User: The target is a bacterial Cupin 2 conserved barrel domain-containing protein: MAEFKHGKYIVTRPKEKLVKPDWGGNLSKDWTTSMMYLDNEVIKGAFVVECVWFWPTDKKDTGSPAPHTHDYDEVIAFVGTNFEDPFDLGGIIELYIDGERNLMNQSFLAFVPAGVVHCPLNILKIDRPIFHLSTGYGKMYS

The starting nanobody is: QVQLQESGGGLVQAGGSLRLSCAASGSISRIDIAGWYRQAPGKQREFVAISDKGSTSYAGSVKGRFTISRDNAKNTVYLQMNSLEPEDTAVYYCNVFIGGRDYWGQGTQVTVSA

Here is the predicted structure of the unmutated complex.
Amino acid sequence: MAEFKHGKYIVTRPKEKLVKPDWGGNLSKDWTTSMMYLDNEVIKGAFVVECVWFWPTDKKDTGSPAPHTHDYDEVIAFVGTNFEDPFDLGGIIELYIDGERNLMNQSFLAFVPAGVVHCPLNILKIDRPIFHLSTGYGKMYS
Amino acid sequence: QVQLQESGGGLVQAGGSLRLSCAASGSISRIDIAGWYRQAPGKQREFVAISDKGSTSYAGSVKGRFTISRDNAKNTVYLQMNSLEPEDTAVYYCNVFIGGRDYWGQGTQVTVSA
């Protein structure tokens, strides 16, 4: 049976013609790879999930979103690739939540409730590839 | 209880060098992440250098001229600043992460004259 790009239940590719909000920042293709993306347009009834690889670079233009809120809860995840220590992020990430600075050098999940201001997110150091995933109970990233 | 004491700032001519120090006291925990930031008048605070687990990263404008280092036994962070330029003039702030908490120094003035 032939493998399909977008099935009834499974997504293996980025969303075609993805449009983000003006405040949403733009990730550089020089050091990131956009992966699977899901929302209600890709599979009816689905909520937002974005997956991105972050690659080591000397260029640290994160394209970080401006401070913003969502009308839904969000989880922001960053997971390192040090297979001898899976808790090691292999980098340093700065993330503002509710105006408070958070600085992480370990793999993490951040839970951002609806209405809570968050970002900017800054990548201060990246020594190893880092997998990023964000998800929220919104039909579209907004 | 953690207190940061910054020192080593001052006036220097272009091409000169300074070494900034930031000593942390009042903590039994070791410094996890250490960094230096700077703020010039009328500008936002900007990243200069950061270090964890012996790995370092620098802002492009200072790479090759500045070196962050630390002495974990003394809970002290350093910034060696070489080949200083007038554009490096700013208040420099030490930032350390100790025991899961973020601490900032009061800042030390660095002035580089032409």
């Amino acid at each position: 049976m032939a493998e399909f790009k977008h099935g009834k239940y499974i997504v293996t590719r980025p969303k075609e013609k993805l449009v983000k909000p003006d405040w949403g920042g733009n990730l550089s293709k020089d050091w990131t790879t956009s992966m699977m993306y899901l929302d209600n347009e890709v599979i009816k009834g689905a909520f937002v999930v974005e997956c991105v690889w972050f690659w080591p670079t000397d260029k640290k233009d994160t394209g970080s979103p401006a401070p913003h809120t969502h009308d839904y809860d969000e989880v922001i995840a960053f997971v390192g690739t040090n297979f001898e220590d899976p808790f090691d992020l292999g980098g340093i990430i700065e993330l503002y939540i509710d105006g408070e600075r958070n600085l992480m050098n370990q793999s993490f999940l951040a839970f951002v409730p609806a209405g809570v201001v968050h970002c900017p997110l800054n990548i201060l150091k990246i020594d190893r590839p880092i997998f990023h995933l964000s998800t929220g109970y919104g039909k579209m990233y907004s | 209880q953690v207190q940061l004491q910054e020192s080593g700032g001052g006036l220097v001519q272009a091409g000169g060098s300074l070494r900034l120090s930031c000593a942390a006291s009042g903590s039994i925990s070791r410094i996890d992440i250490a960094g230096w930031y700077r703020q010039a008048p009328g500008k936002q605070r900007e990243f200069v250098a950061i270090s964890d687990k012996g790995s370092t990263s620098y802002a492009g404008s200072v790479k090759g001229r500045f070196t962050i280092s630390r002495d974990n036994a003394k809970n002290t962070v350093y910034l060696q600043m070489n080949s200083l330029e007038p554009e490096d003039t700013a208040v420099y702030y030490c930032n350390v992460f100790i025991g899961g908490r973020d601490y900032w120094g009061q800042g030390t003035q660095v002035t580089v004259s032409a």

Where do they meet?

Advisor: All structures and changes in binding here come from computation, without experimental confirmation. Numbering runs sequentially along each chain, not by an antibody scheme.

The site centers on target strands carrying hydrophobic I92, L103 and L124 and basic R101 and K125, bordered by loop residues including D58, D88, N105 and D127. The binder's CDR1 meets L103 and N105, its CDR2 covers I92, L124 and K125, and its CDR3 and framework engage R101.

User: What do the binder mutations I33L, N95Y and D102N do?

Advisor: I33 in CDR1 rests against target I92, L103 and N105. In CDR3, N95 hydrogen-bonds to target R101 and D102 forms a salt bridge with it. The combination is predicted to be very damaging, and no reliable pose emerges. Altering both CDR3 partners of R101 may be responsible, though I33L could contribute.

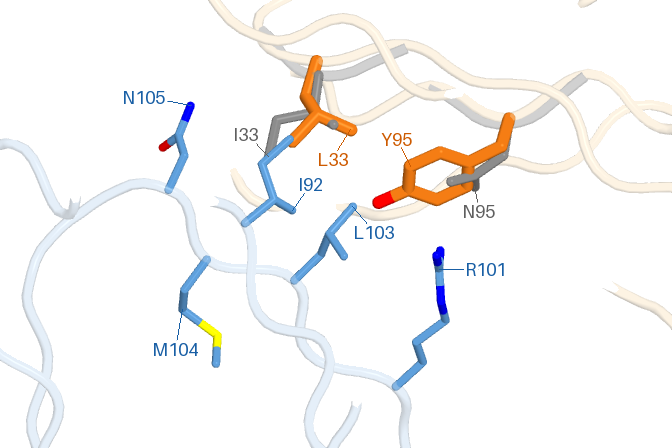
I33L and N95Y overlaid on the starting pose near target I92, R101 and L103, with old side chains gray, new ones orange and target residues blue. Dashes in these pictures mark polar contacts in a single prediction; the text follows the consensus of the predictions, so the two can differ.

User: What about I50T, D52E and T56M in CDR2?

Advisor: I50 contacts target I92 and L124, while T56 grazes K125. D52 touches I92, hydrogen-bonds to N105 and pairs with K125, close to the like-charged D127.

Predicted affinity rises, making this the current lead. T50 contacts I92 and K125, E52 keeps the aspartate's interactions but also nears D88, and M56 stays peripheral. Binder F47 gains contact with L124, while S55 loses its hydrogen bond to K125. The smaller threonine may let this face settle closer, but no mutation is isolated.

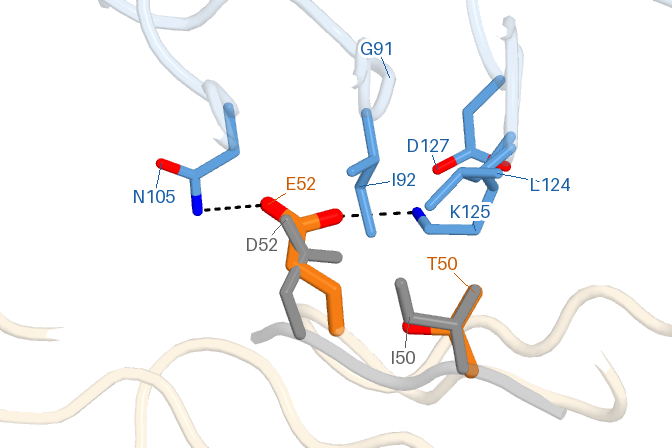
D52E and I50T beside target I92, N105, L124 and K125.

User: And E52D, M56T and F97L on that lead?

Advisor: The first two restore starting residues: E52 bonds to target N105 and K125, and M56 brushes K125. F97 in CDR3 now only skims L103.

This is a better predicted binder and becomes the current lead, carrying I50T and F97L relative to the start. D52 keeps both bonds, T56 and L97 touch lightly, and T50 adds contact with L124. The shorter acid sits farther from target D88, which may ease repulsion.

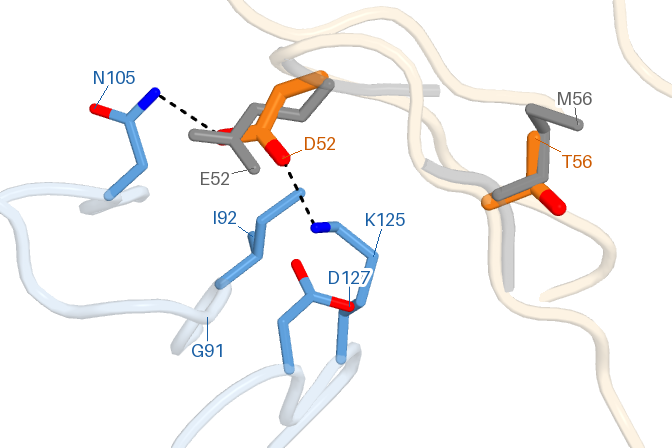
E52D and M56T near target I92, N105, K125 and D127.

User: How do D32E, K53D and S55F fare?

Advisor: D32 in CDR1 hydrogen-bonds to target N105. In CDR2, K53 pairs with D88, and S55 lies against K125 while hydrogen-bonding to D127. The predicted effect is strongly negative, with no dependable placement. Plausibly, D53 turns attraction to D88 into repulsion, and phenylalanine cannot replace the serine's hydrogen bond.

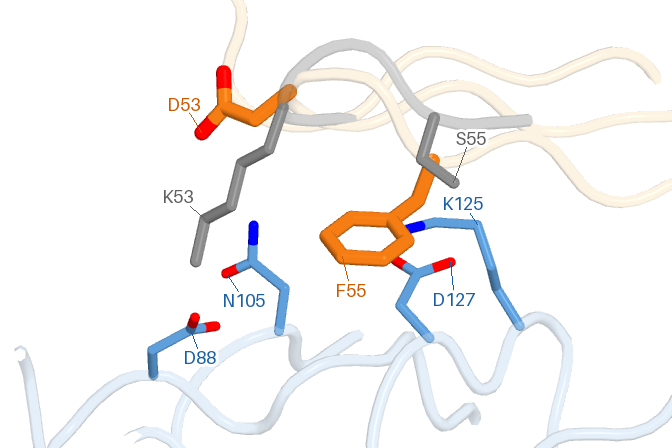
S55F and K53D overlaid on the lead's pose near target D88, K125 and D127.

User: What happens with D32Y, T50I and S57A?

Advisor: D32 bonds to target N105, and T50 contacts I92, L124 and K125. S57 in CDR2 touches K125 and hydrogen-bonds to the L124 backbone. Predicted affinity falls sharply, leaving the pose uncertain. Isoleucine at 50 fits in the starting complex, so suspicion falls more on the bulky Y32 or the hydroxyl lost at 57.

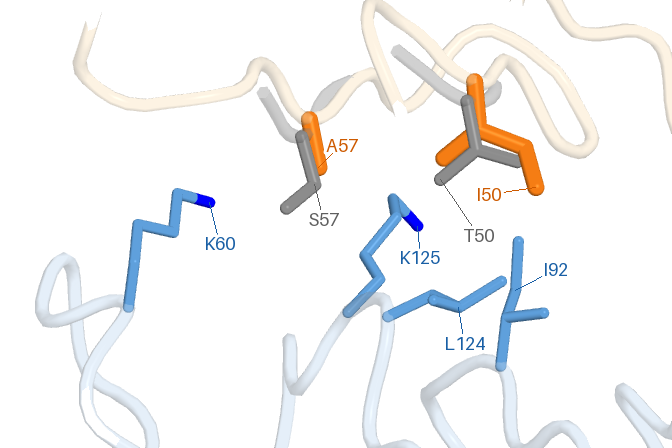
T50I and S57A beside target I92, L124 and K125.

User: Suppose the mutations are K53R, S55K and D102I.

Advisor: These binder positions engage target D88, the K125 and D127 pair, and R101, respectively. The set is predicted to impair binding severely, and the complex cannot be modelled with confidence. Isoleucine gives up the charge that complements R101, and K55 may be repelled by K125.

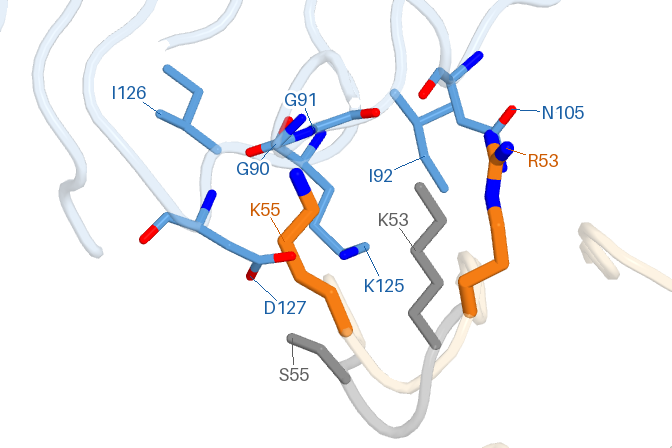
S55K and K53R overlaid on the lead's pose near target N105, K125 and D127.

User: What of I33V, D52Y and L97G?

Advisor: I33 covers target I92, L103 and N105, D52 bonds to N105 and K125, and L97 grazes L103. This is a far poorer predicted binder, lacking a trustworthy pose. Tyrosine cannot form the salt bridge to K125, and the two smaller residues may leave L103 less covered.

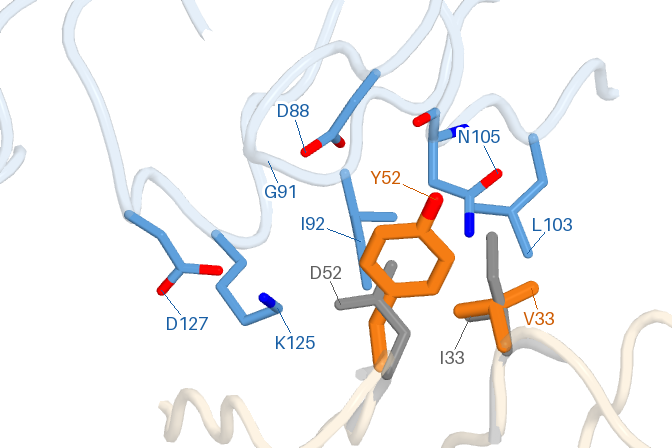
D52Y and I33V overlaid on the lead's pose near target I92, L103, N105 and K125.

User: How about T50W, T56S and N95T?

Advisor: T50 sits against target I92, L124 and K125, T56 is marginal, and N95 bonds to R101. The predicted effect is heavily negative, and no clear binding mode appears. Tryptophan may be too large for the threonine's space, while the shorter T95 may not reach R101.

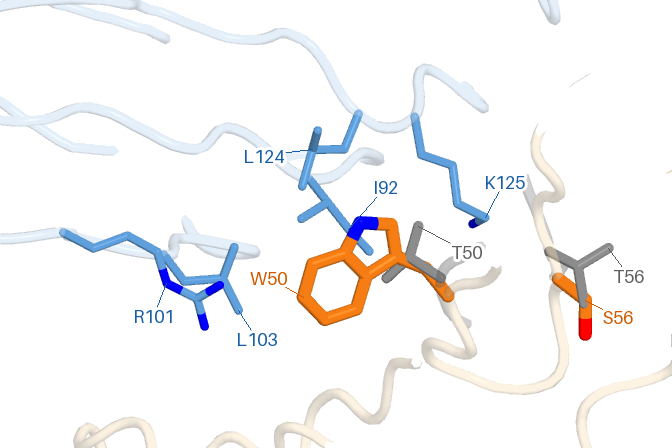
T50W and T56S beside target I92, L124 and K125.

User: What do D32P, S55V and T56I do?

Advisor: D32 and S55 hydrogen-bond to target N105 and D127, respectively, and T56 brushes K125. Together the mutations are predicted to be highly damaging, with the placement unresolved. Neither proline nor valine has a polar side chain to maintain those bonds, and proline could also reshape CDR1.

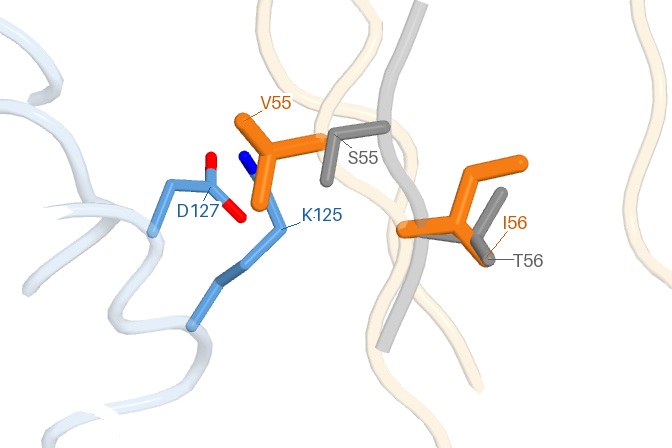
S55V and T56I overlaid on the lead's pose near target K125 and D127.

User: And D52Y with K53R and L97Y?

Advisor: D52 and K53 form salt bridges with target K125 and D88, while L97 lightly touches L103. Predicted affinity drops steeply, with no credible pose. Both designs containing D52Y behave this way, which suggests a need for a compact acid there without proving it.

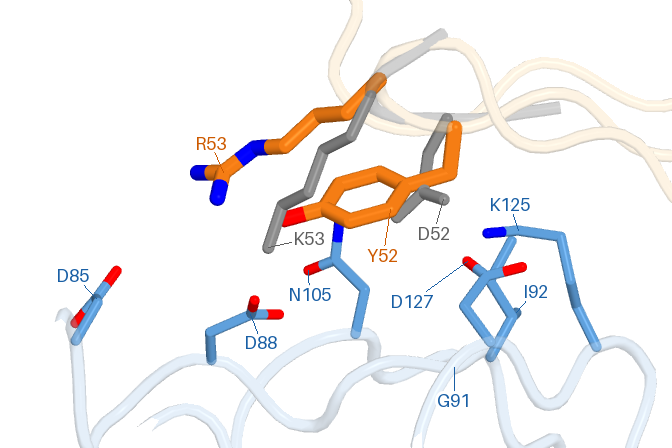
D52Y and K53R overlaid on the lead's pose near target D88, N105 and K125.

User: What follows from D32N, D52T and S55Y?

Advisor: D32 and D52 both bond to target N105, and D52 and S55 both engage K125. The design is a much poorer predicted binder whose position remains unclear. Threonine removes the charge facing K125, and tyrosine may crowd the serine's spot beside D127.

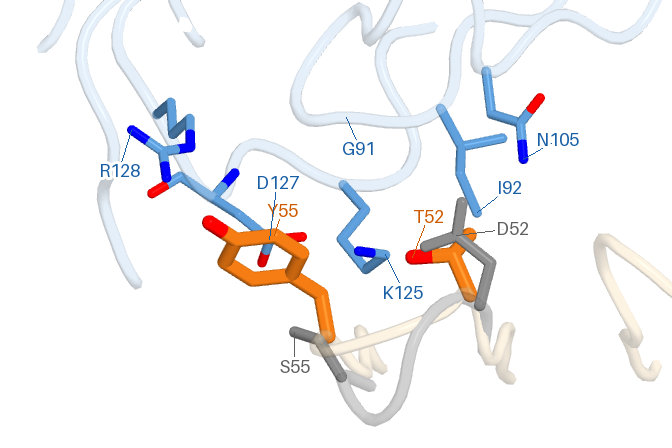
D52T and S55Y overlaid on the lead's pose near target N105, K125 and D127.

User: Consider S29F, R30S and K53R.

Advisor: S29 and R30 in CDR1 make no stable contact with the target, whereas K53 pairs with D88. These mutations are predicted to impair binding. R53 keeps the salt bridge, F29 and S30 still make no stable contact, and binder S55 regains its hydrogen bond to K125. The contacts do not explain the decline.

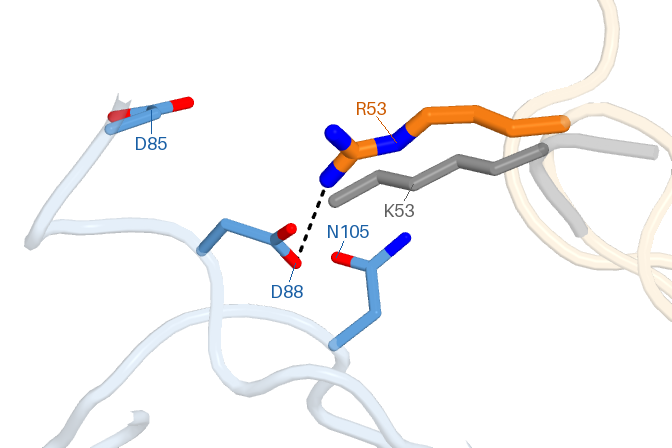
K53R beside target D85, D88 and N105.

User: How do S51G, S55D and D102V turn out?

Advisor: S51 in CDR2 skims target I92, S55 engages K125 and D127, and D102 pairs with R101. The predicted effect is strongly negative, and the nanobody adopts a different pose. There, D55 pairs with R101, V102 touches target P67, and G51 has no lasting contact. Repulsion from D127 and loss of the original R101 salt bridge may together disfavor the earlier arrangement.

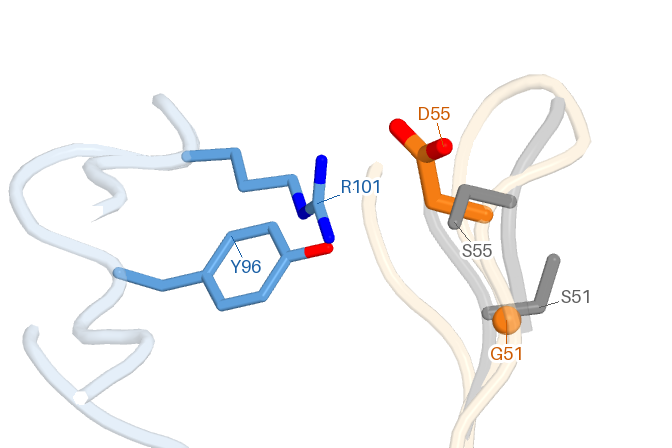
S55D and S51G near target Y96 and R101, with the lead overlaid on this design's pose.

User: What about T50F, T56G and S57N?

Advisor: T50 contacts target I92, L124 and K125, T56 grazes K125, and S57 bonds to the L124 backbone. Predicted affinity falls a long way, and the model offers no firm pose. As with tryptophan, an aromatic ring at 50 may not fit, and asparagine may be too long to preserve the backbone bond.

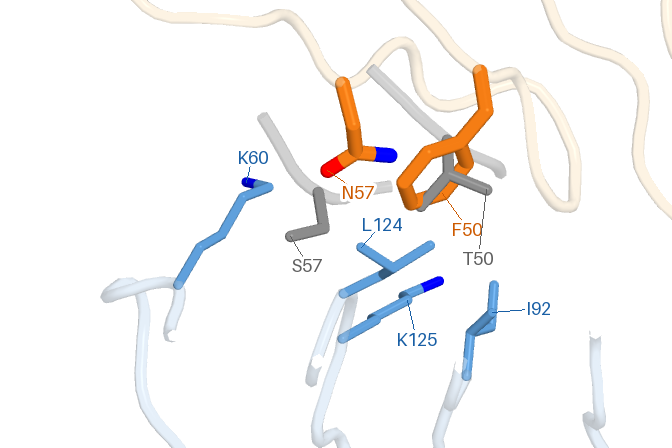
T50F and S57N beside target I92, L124 and K125.

User: And D32S, D52E and L97M?

Advisor: D32 bonds to target N105, D52 to both N105 and K125, and L97 just reaches L103. The combination is predicted to be damaging. E52 keeps the aspartate's interactions and M97 lies more fully against L103, but S32 loses steady contact. That missing bond to N105 is a plausible cause, though it is not tested alone.

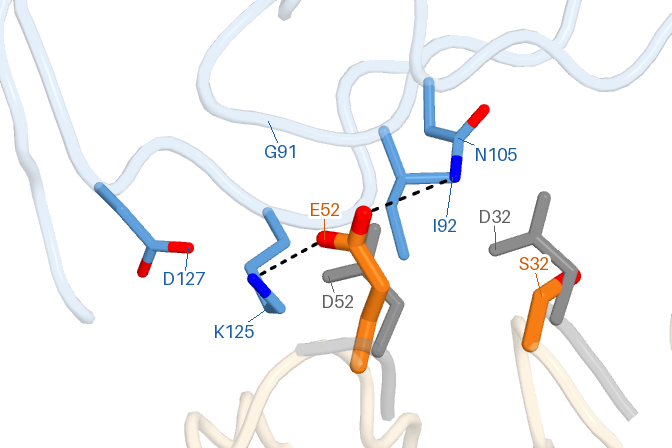
D52E and D32S near target I92, N105 and K125.

User: Which design is best overall, and what does this target want?

Advisor: The current lead, with I50T and F97L, is a far better predicted binder than the start and has a confidently modelled interface: QVQLQESGGGLVQAGGSLRLSCAASGSISRIDIAGWYRQAPGKQREFVATSDKGSTSYAGSVKGRFTISRDNAKNTVYLQMNSLEPEDTAVYYCNVLIGGRDYWGQGTQVTVSA

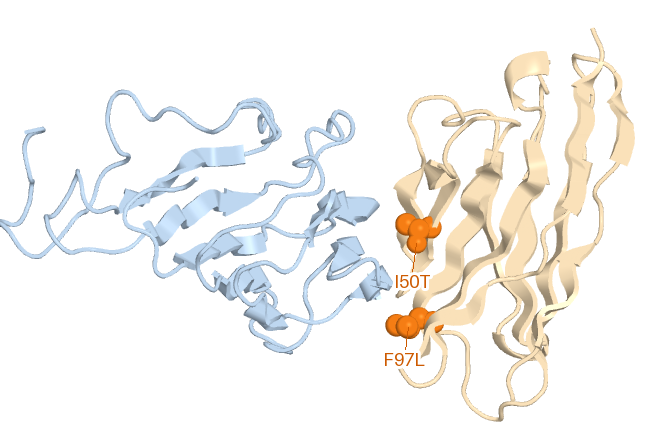
The final complex, with the target pale blue, the binder pale orange and the side chains at 50 and 97 as orange spheres.

The predictions favor modest side chains over the hydrophobic patch of target I92, L103 and L124. Binder I33 and T50 provide these, with framework F47 alongside and L97 at the edge.

Around that patch, they favor matched charges: an acid at binder 52 for target K125, K53 for D88, K63 for D58, and D102 for R101, which Y37, N95 and W104 also engage. Short polar residues supply hydrogen bonds, from D32 to target N105, S55 to D127 and S57 to the L124 backbone.

They disfavor designs with aromatic residues at 50, 52 or 55, uncharged residues at 52 or 102, acids at 53 or 55, or replacements for D32. Because every design changes several residues together, these preferences for individual positions remain inferences.